# Substitutions in a minibinder against CA_C3321

The target is CA_C3321, a UPF0311 protein from Clostridium acetobutylicum. Its binding site spans several strands and the neighbouring loops and helical turns.

Target sequence: MDITNIKEMNYEEVFSITITVDKPILIGQDDIVGRRQLIPIISGKVSGNNFNGKVLPGGIDSQIVRPDGKCELSARYAIRLDDGAAIYIENNGIRTVPDEYIEAVKSGEFVDPNAYYFRTIPTFETYSPKYKWMMNHIFVCCASRLPENVLLKFYKIS

Starting 79-residue minibinder: MSKRERLSKRERRYLGMIAWLLKDVGMSVDEFLEMLRDNGMSDEELVAFLAAAIDAGKEEEKPLIRQLYERAREIRAAR

The binder's first helix lies against target Phe110, Pro113, Leu146 and Pro147, while its second reaches target Thr18, Lys45 and Asn149. All structures and binding effects described here are computed predictions rather than measurements. Each trial modifies the incumbent, the best design so far, and is compared with it.

## Trial 1: Tyr14 to Pro, Met35 to Asn

Binder Tyr14 rests on target Pro147 and hydrogen-bonds to Glu148, while binder Met35 contacts target Thr18, Leu146 and Asn149. Replacing them with Pro and Asn is predicted to destabilize the complex severely. No reliable pose emerges. Proline may distort the first helix and Asn offers less nonpolar surface, but their effects cannot be separated.

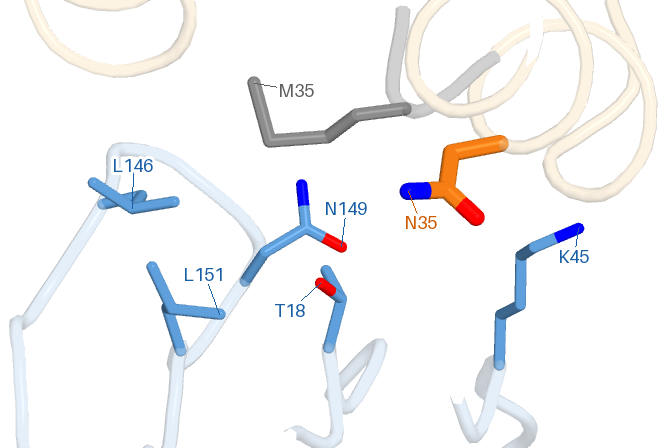
Met35 to Asn, with the old side chain gray, the new one orange, and target residues including Thr18, Leu146 and Asn149 blue. The close-ups each come from a single predicted structure, whose polar contacts are dashed; only those that persist from model to model count as bonds in the text.

## Trial 2: Trp20 to Tyr, Met27 to Ala, Asn39 to Lys

In the binder, Trp20 touches target Pro113 and Asn114, Met27 touches target Leu151, and Asn39 meets target Glu148 and hydrogen-bonds to Asn149. The triple variant is a far poorer predicted binder. Its placement is uncertain, and no single substitution can be blamed.

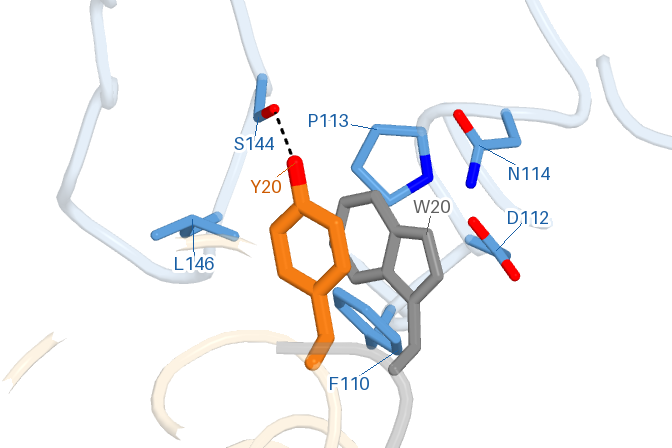
Trp20 to Tyr beside target Phe110, Pro113, Asn114 and Ser144.

## Trial 3: Trp20 to Gln, Leu21 to Tyr, Met35 to Ser

Binder Trp20 covers target Pro113 and Asn114, and binder Leu21 and Met35 both reach target Leu146. With Gln, Tyr and Ser in their places, predicted affinity is much lower, so the starting design remains the incumbent. The new contacts cannot be assigned confidently. Making these positions more polar together plausibly erodes the hydrophobic face.

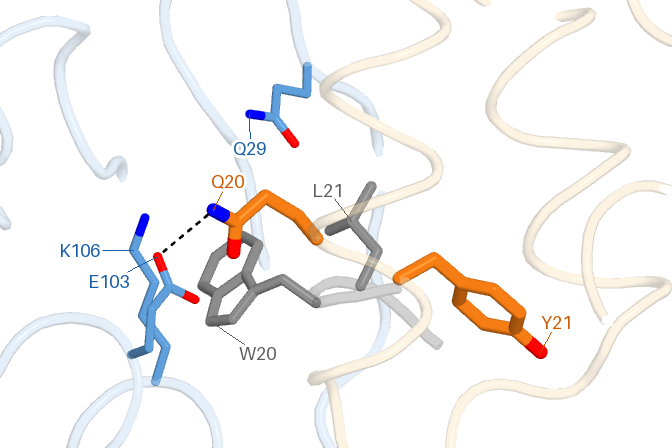
Trp20 to Gln and Leu21 to Tyr, with the old binder overlaid on the new pose near target Gln29, Glu103 and Lys106.

## Trial 4: Gly16 to Ala, Asp24 to Glu

Neither Gly16 nor Asp24, both in the binder's first helix, contacts the target consistently. The pair of substitutions is predicted to stabilize the complex and is carried forward.

Ala16 now touches target Phe110, whereas Glu24 has no steady partner. Binder Arg13 gains hydrogen bonds to the backbone of target Ser107 and Gly108, although binder Met27 and Met35 lose contact with target Leu151 and Leu146, respectively. Both new residues favor helices more than the old ones, which may contribute alongside the added packing.

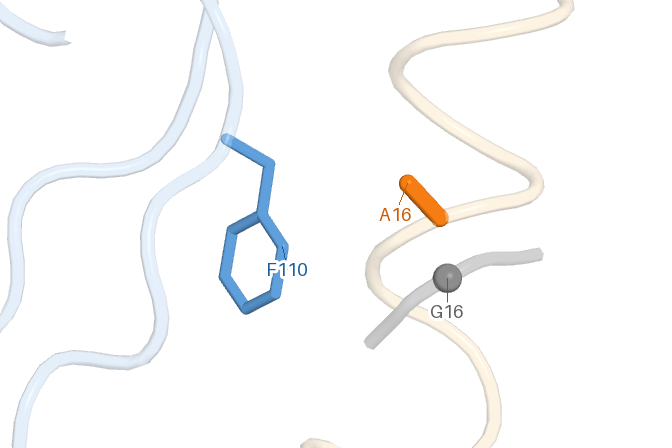
Gly16 to Ala beside target Phe110.

## Trial 5: Trp20 to Tyr

In the new incumbent, Trp20 lies against target Phe110, Pro113 and Ser144. On its own, Tyr is predicted to be advantageous, and this variant becomes the incumbent.

Tyr20 keeps those contacts and adds a hydrogen bond to Ser144, so it probably suits a nonpolar patch with a polar edge. Binder Glu24 also hydrogen-bonds to target Asn114, despite approaching the similarly charged Asp112. The loss in trial 2 now seems more attributable to its other substitutions, though the background differs.

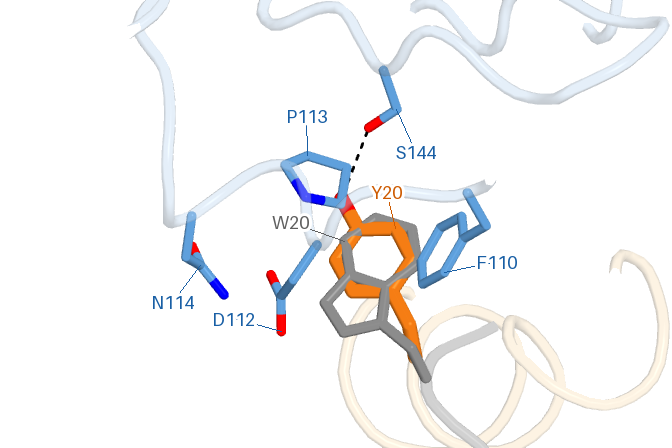
Trp20 to Tyr among target Phe110, Asp112, Pro113, Asn114 and Ser144.

## Trial 6: Met17 to Trp, Glu34 to Asp

Binder Met17 sits against target Phe110, Leu146 and Pro147, and Glu34, in the binder's second helix, forms a salt bridge with target Lys45. Predicted affinity is lower with Trp and Asp, and neither is kept.

Trp17 additionally reaches target Pro113, Arg145 and the Gly108 backbone, but the shorter Asp34 only grazes Lys45. Binder Ala16 loses its packing, and hydrogen bonds from binder Arg13 to target Gly108 and from binder Tyr20 to target Ser144 disappear. Crowding by the large ring, the lost salt bridge, or both may outweigh the gains.

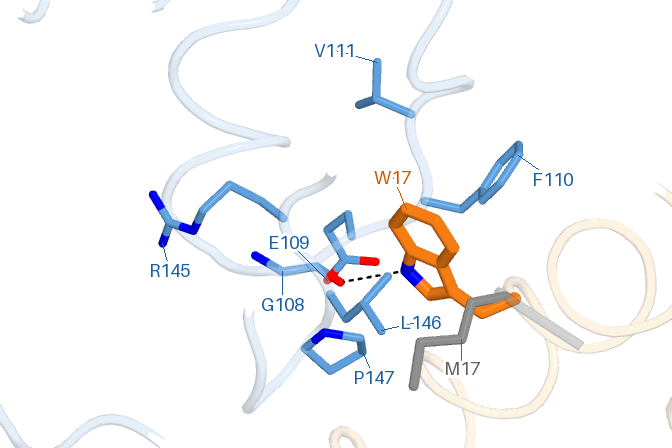
Met17 to Trp near target Gly108, Phe110, Arg145, Leu146 and Pro147.

## Trial 7: Leu21 to Tyr

Leu21, in the binder's first helix, contacts target Leu146. Tyr here is predicted to be highly damaging even alone, and is discarded. No dependable binding arrangement is found. The space probably fits a compact aliphatic side chain better than a long ring bearing a hydroxyl, which could also help explain trial 3.

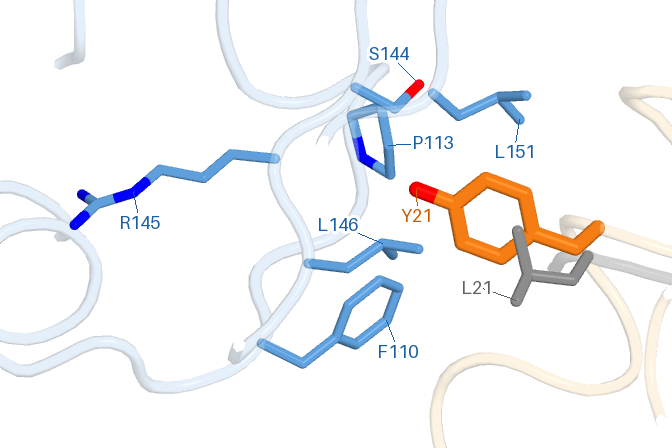
Leu21 to Tyr near target Phe110, Ser144, Leu146 and Leu151.

## Trial 8: Lys9 to Asn, Arg13 to Ala, Asn39 to Arg

Binder Lys9 merely brushes target Glu109, whereas binder Arg13 forms a salt bridge with it and hydrogen-bonds to the adjacent backbone. Binder Asn39 hydrogen-bonds to target Thr20 and Asn149. Together, the substitutions give a much poorer predicted binder, leaving the incumbent unchanged. The pose is unreliable, but losing the polar anchors at Arg13 and Asn39 is a plausible cause.

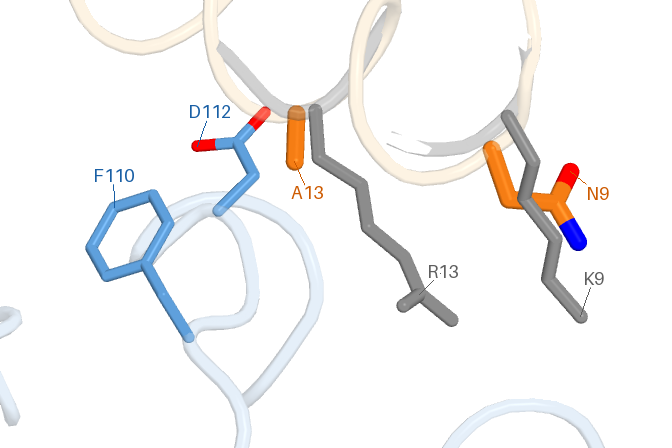
Arg13 to Ala and Lys9 to Asn, with the old binder overlaid on the new pose near target Phe110 and Asp112.

## Trial 9: Ala16 to Ile, Tyr20 to Asn, Val25 to Tyr

Binder Ala16 and Tyr20 share target Phe110, while binder Val25 touches target Leu151 and Lys153 and makes a backbone hydrogen bond to the latter. This combination is predicted to destabilize the complex greatly and is dropped. Without a trustworthy pose, added bulk at binder positions 16 and 25 and the missing ring at 20 all remain possible explanations.

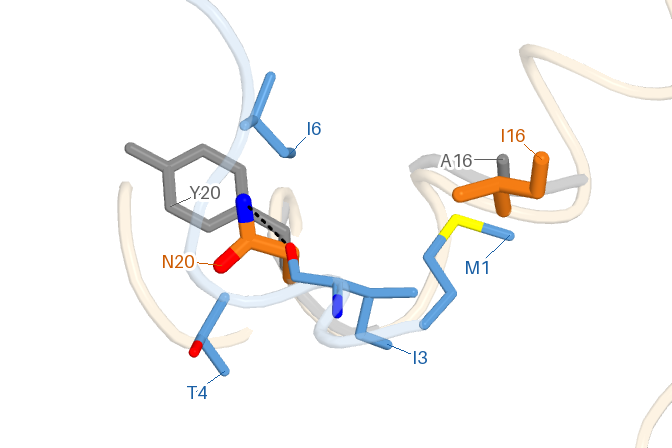
Tyr20 to Asn and Ala16 to Ile, with the old binder overlaid on the new pose near target Met1, Ile3, Thr4 and Ile6.

## Trial 10: Ala19 to Pro, Lys23 to Glu, Val25 to Ala

In the binder's first helix, Ala19 and Lys23 have no lasting target contact, and Val25 rests on target Leu151 and Lys153. Predicted affinity is much higher, and all three substitutions enter the incumbent.

Ala25 gives up that packing but retains the backbone hydrogen bond to Lys153, while Pro19 and Glu23 find no steady partners. Binder Met27 regains target Leu151 and binder Glu31 hydrogen-bonds to target Ser47, though binder Met17 leaves target Pro147. The smaller Ala may let the binder settle against the strands, but the contacts do not fully explain so large a gain or identify its source.

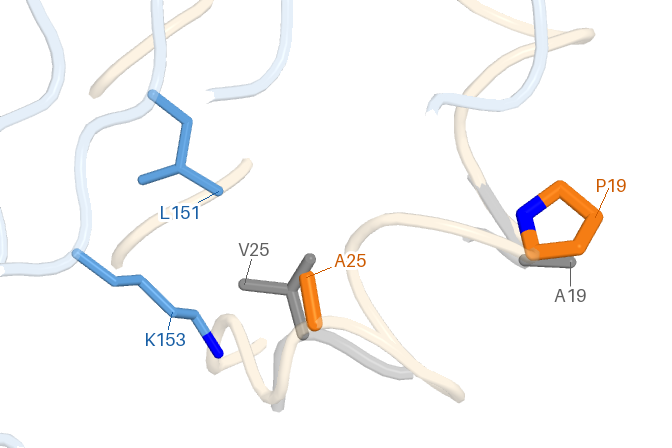
Val25 to Ala and Ala19 to Pro, with target Leu151 and Lys153.

## Trial 11: Asp38 to Gln

Asp38, in the binder's second helix, forms a salt bridge with target Lys45. Gln is predicted to be tolerated, with essentially no change, so Asp stays. Gln38 hydrogen-bonds to target Ser43 instead, and binder Glu34 also loses its bridge to Lys45. The new bond, with added contacts from binder Arg10 and Asn39 to target Glu148, may compensate.

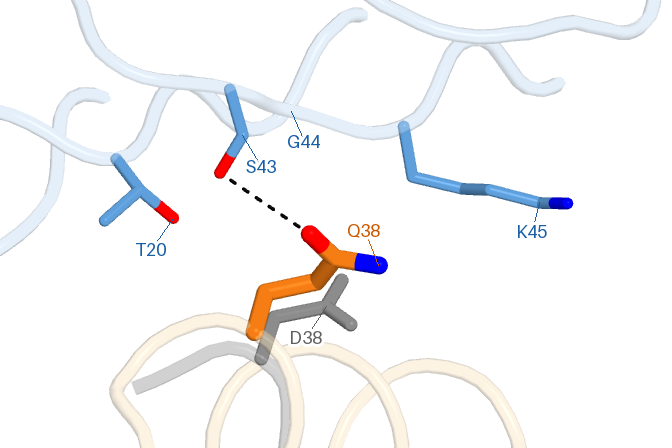
Asp38 to Gln near target Thr20, Ser43, Gly44 and Lys45.

## Trial 12: Tyr20 to Phe

Binder Tyr20 contacts target Phe110 and Pro113 and hydrogen-bonds to Ser144. Removing its hydroxyl yields a slightly poorer predicted binder, and Tyr is retained. Phe20 touches all three residues without the hydrogen bond, and binder Met27 loses target Leu151. The hydroxyl appears to offer a modest benefit.

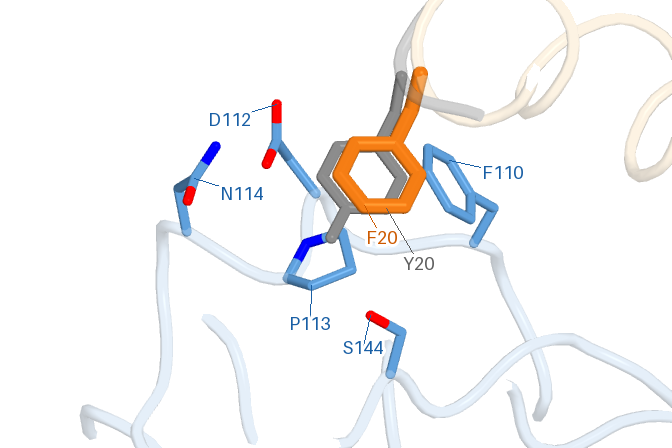
Tyr20 to Phe beside target Phe110, Pro113 and Ser144.

## Trial 13: Tyr20 to Glu, Ala25 to Trp, Glu31 to Gln

Binder Tyr20, Ala25 and Glu31 hydrogen-bond to target Ser144, Lys153 and Ser47, respectively, with the Tyr ring also covering Phe110 and Pro113. Replacing all three is predicted to be very damaging, and the incumbent stands.

Glu20 hydrogen-bonds to target Asn114 but abandons Phe110 and brings negative charge near Asp112. Trp25 spreads across the target strands, Gln31 scarcely reaches Ser47, and binder Arg13 loses its links to target Ser107 and Glu109. Repulsion and lost anchors probably outweigh the extra packing.

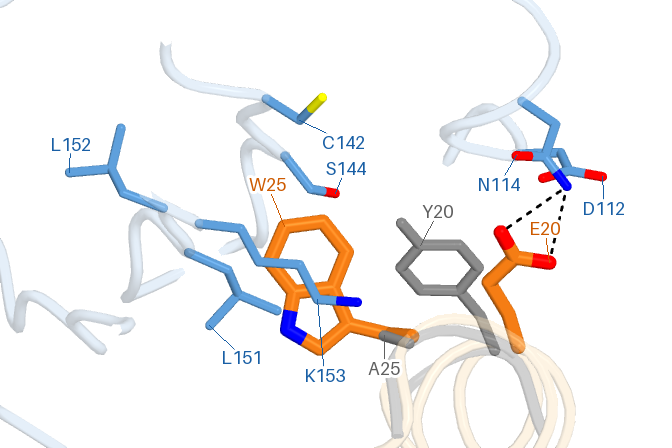
Ala25 to Trp and Tyr20 to Glu near target Asp112, Asn114, Ser144, Leu151 and Lys153.

## Trial 14: Pro19 to Ala, Tyr20 to Trp

Both substitutions restore starting residues: binder Pro19 lacks a steady partner, while Tyr20 engages target Phe110, Pro113 and Ser144. Predicted affinity is slightly lower, so neither is adopted.

Trp20 extends to target Leu151 but makes no hydrogen bond to Ser144. Binder Glu24 and Met27 lose their target contacts, and Ala19 gains none. The decline fits the earlier preference for Tyr, and its small size suggests that Pro19 alone does not account for the gain in trial 10.

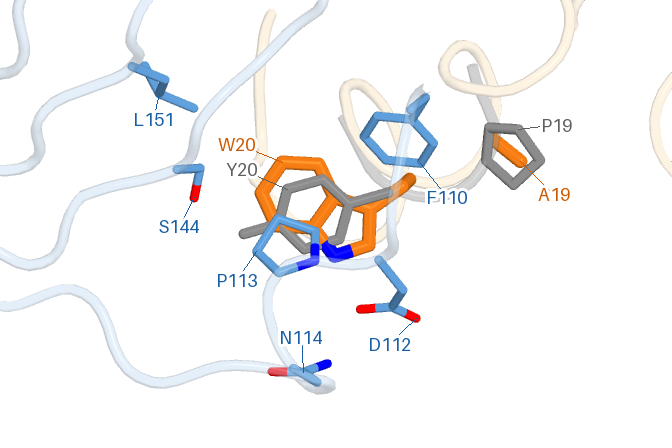
Tyr20 to Trp and Pro19 to Ala, with target Phe110, Pro113, Ser144 and Leu151.

## The resulting design

The best design comes from trial 10 and carries Gly16 to Ala, Ala19 to Pro, Trp20 to Tyr, Lys23 to Glu, Asp24 to Glu and Val25 to Ala. It is a far better predicted binder than the start, with a confidently modelled interface.

Final sequence: MSKRERLSKRERRYLAMIPYLLEEAGMSVDEFLEMLRDNGMSDEELVAFLAAAIDAGKEEEKPLIRQLYERAREIRAAR

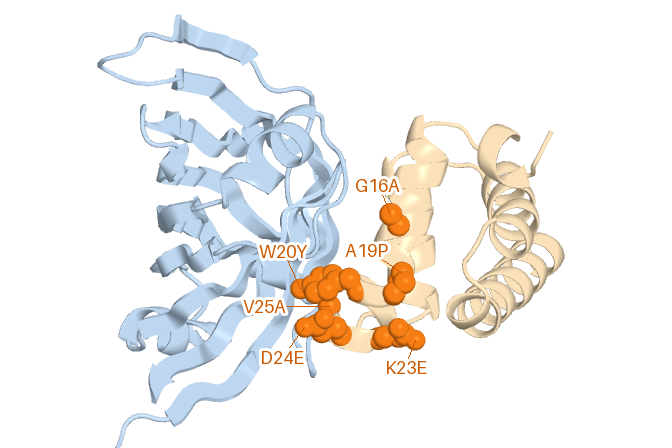
The final complex, with the target pale blue, the binder pale orange, and side chains that differ from the start as orange spheres.

## What the target wants from a binder

The predictions favor a closely fitted nonpolar face on the binder's first helix, with Ala16, Met17 and Leu21 covering target Phe110 and Leu146. At binder position 20 they favor an aromatic ring, preferably Tyr, which also hydrogen-bonds to target Ser144. Small side chains at binder positions 16 and 25 appear suitable, although both are tested only in combinations.

Polar contacts surround this face in the favored design: binder Arg13 holds target Ser107 and Glu109, binder Arg10 and Tyr14 meet target Glu148, and binder Asn39 links target Thr20 and Asn149. Acidic binder residues 34 and 38 pair with target Lys45, though Gln is tolerated at 38.

Among binder substitutions, the predictions argue most directly against Tyr at 21. Combined substitutions also caution against Pro at 14, bulky residues at 16, 17 or 25, nonaromatic polar residues at 20, small polar residues at 35, positive charge at 39, and removing Arg13.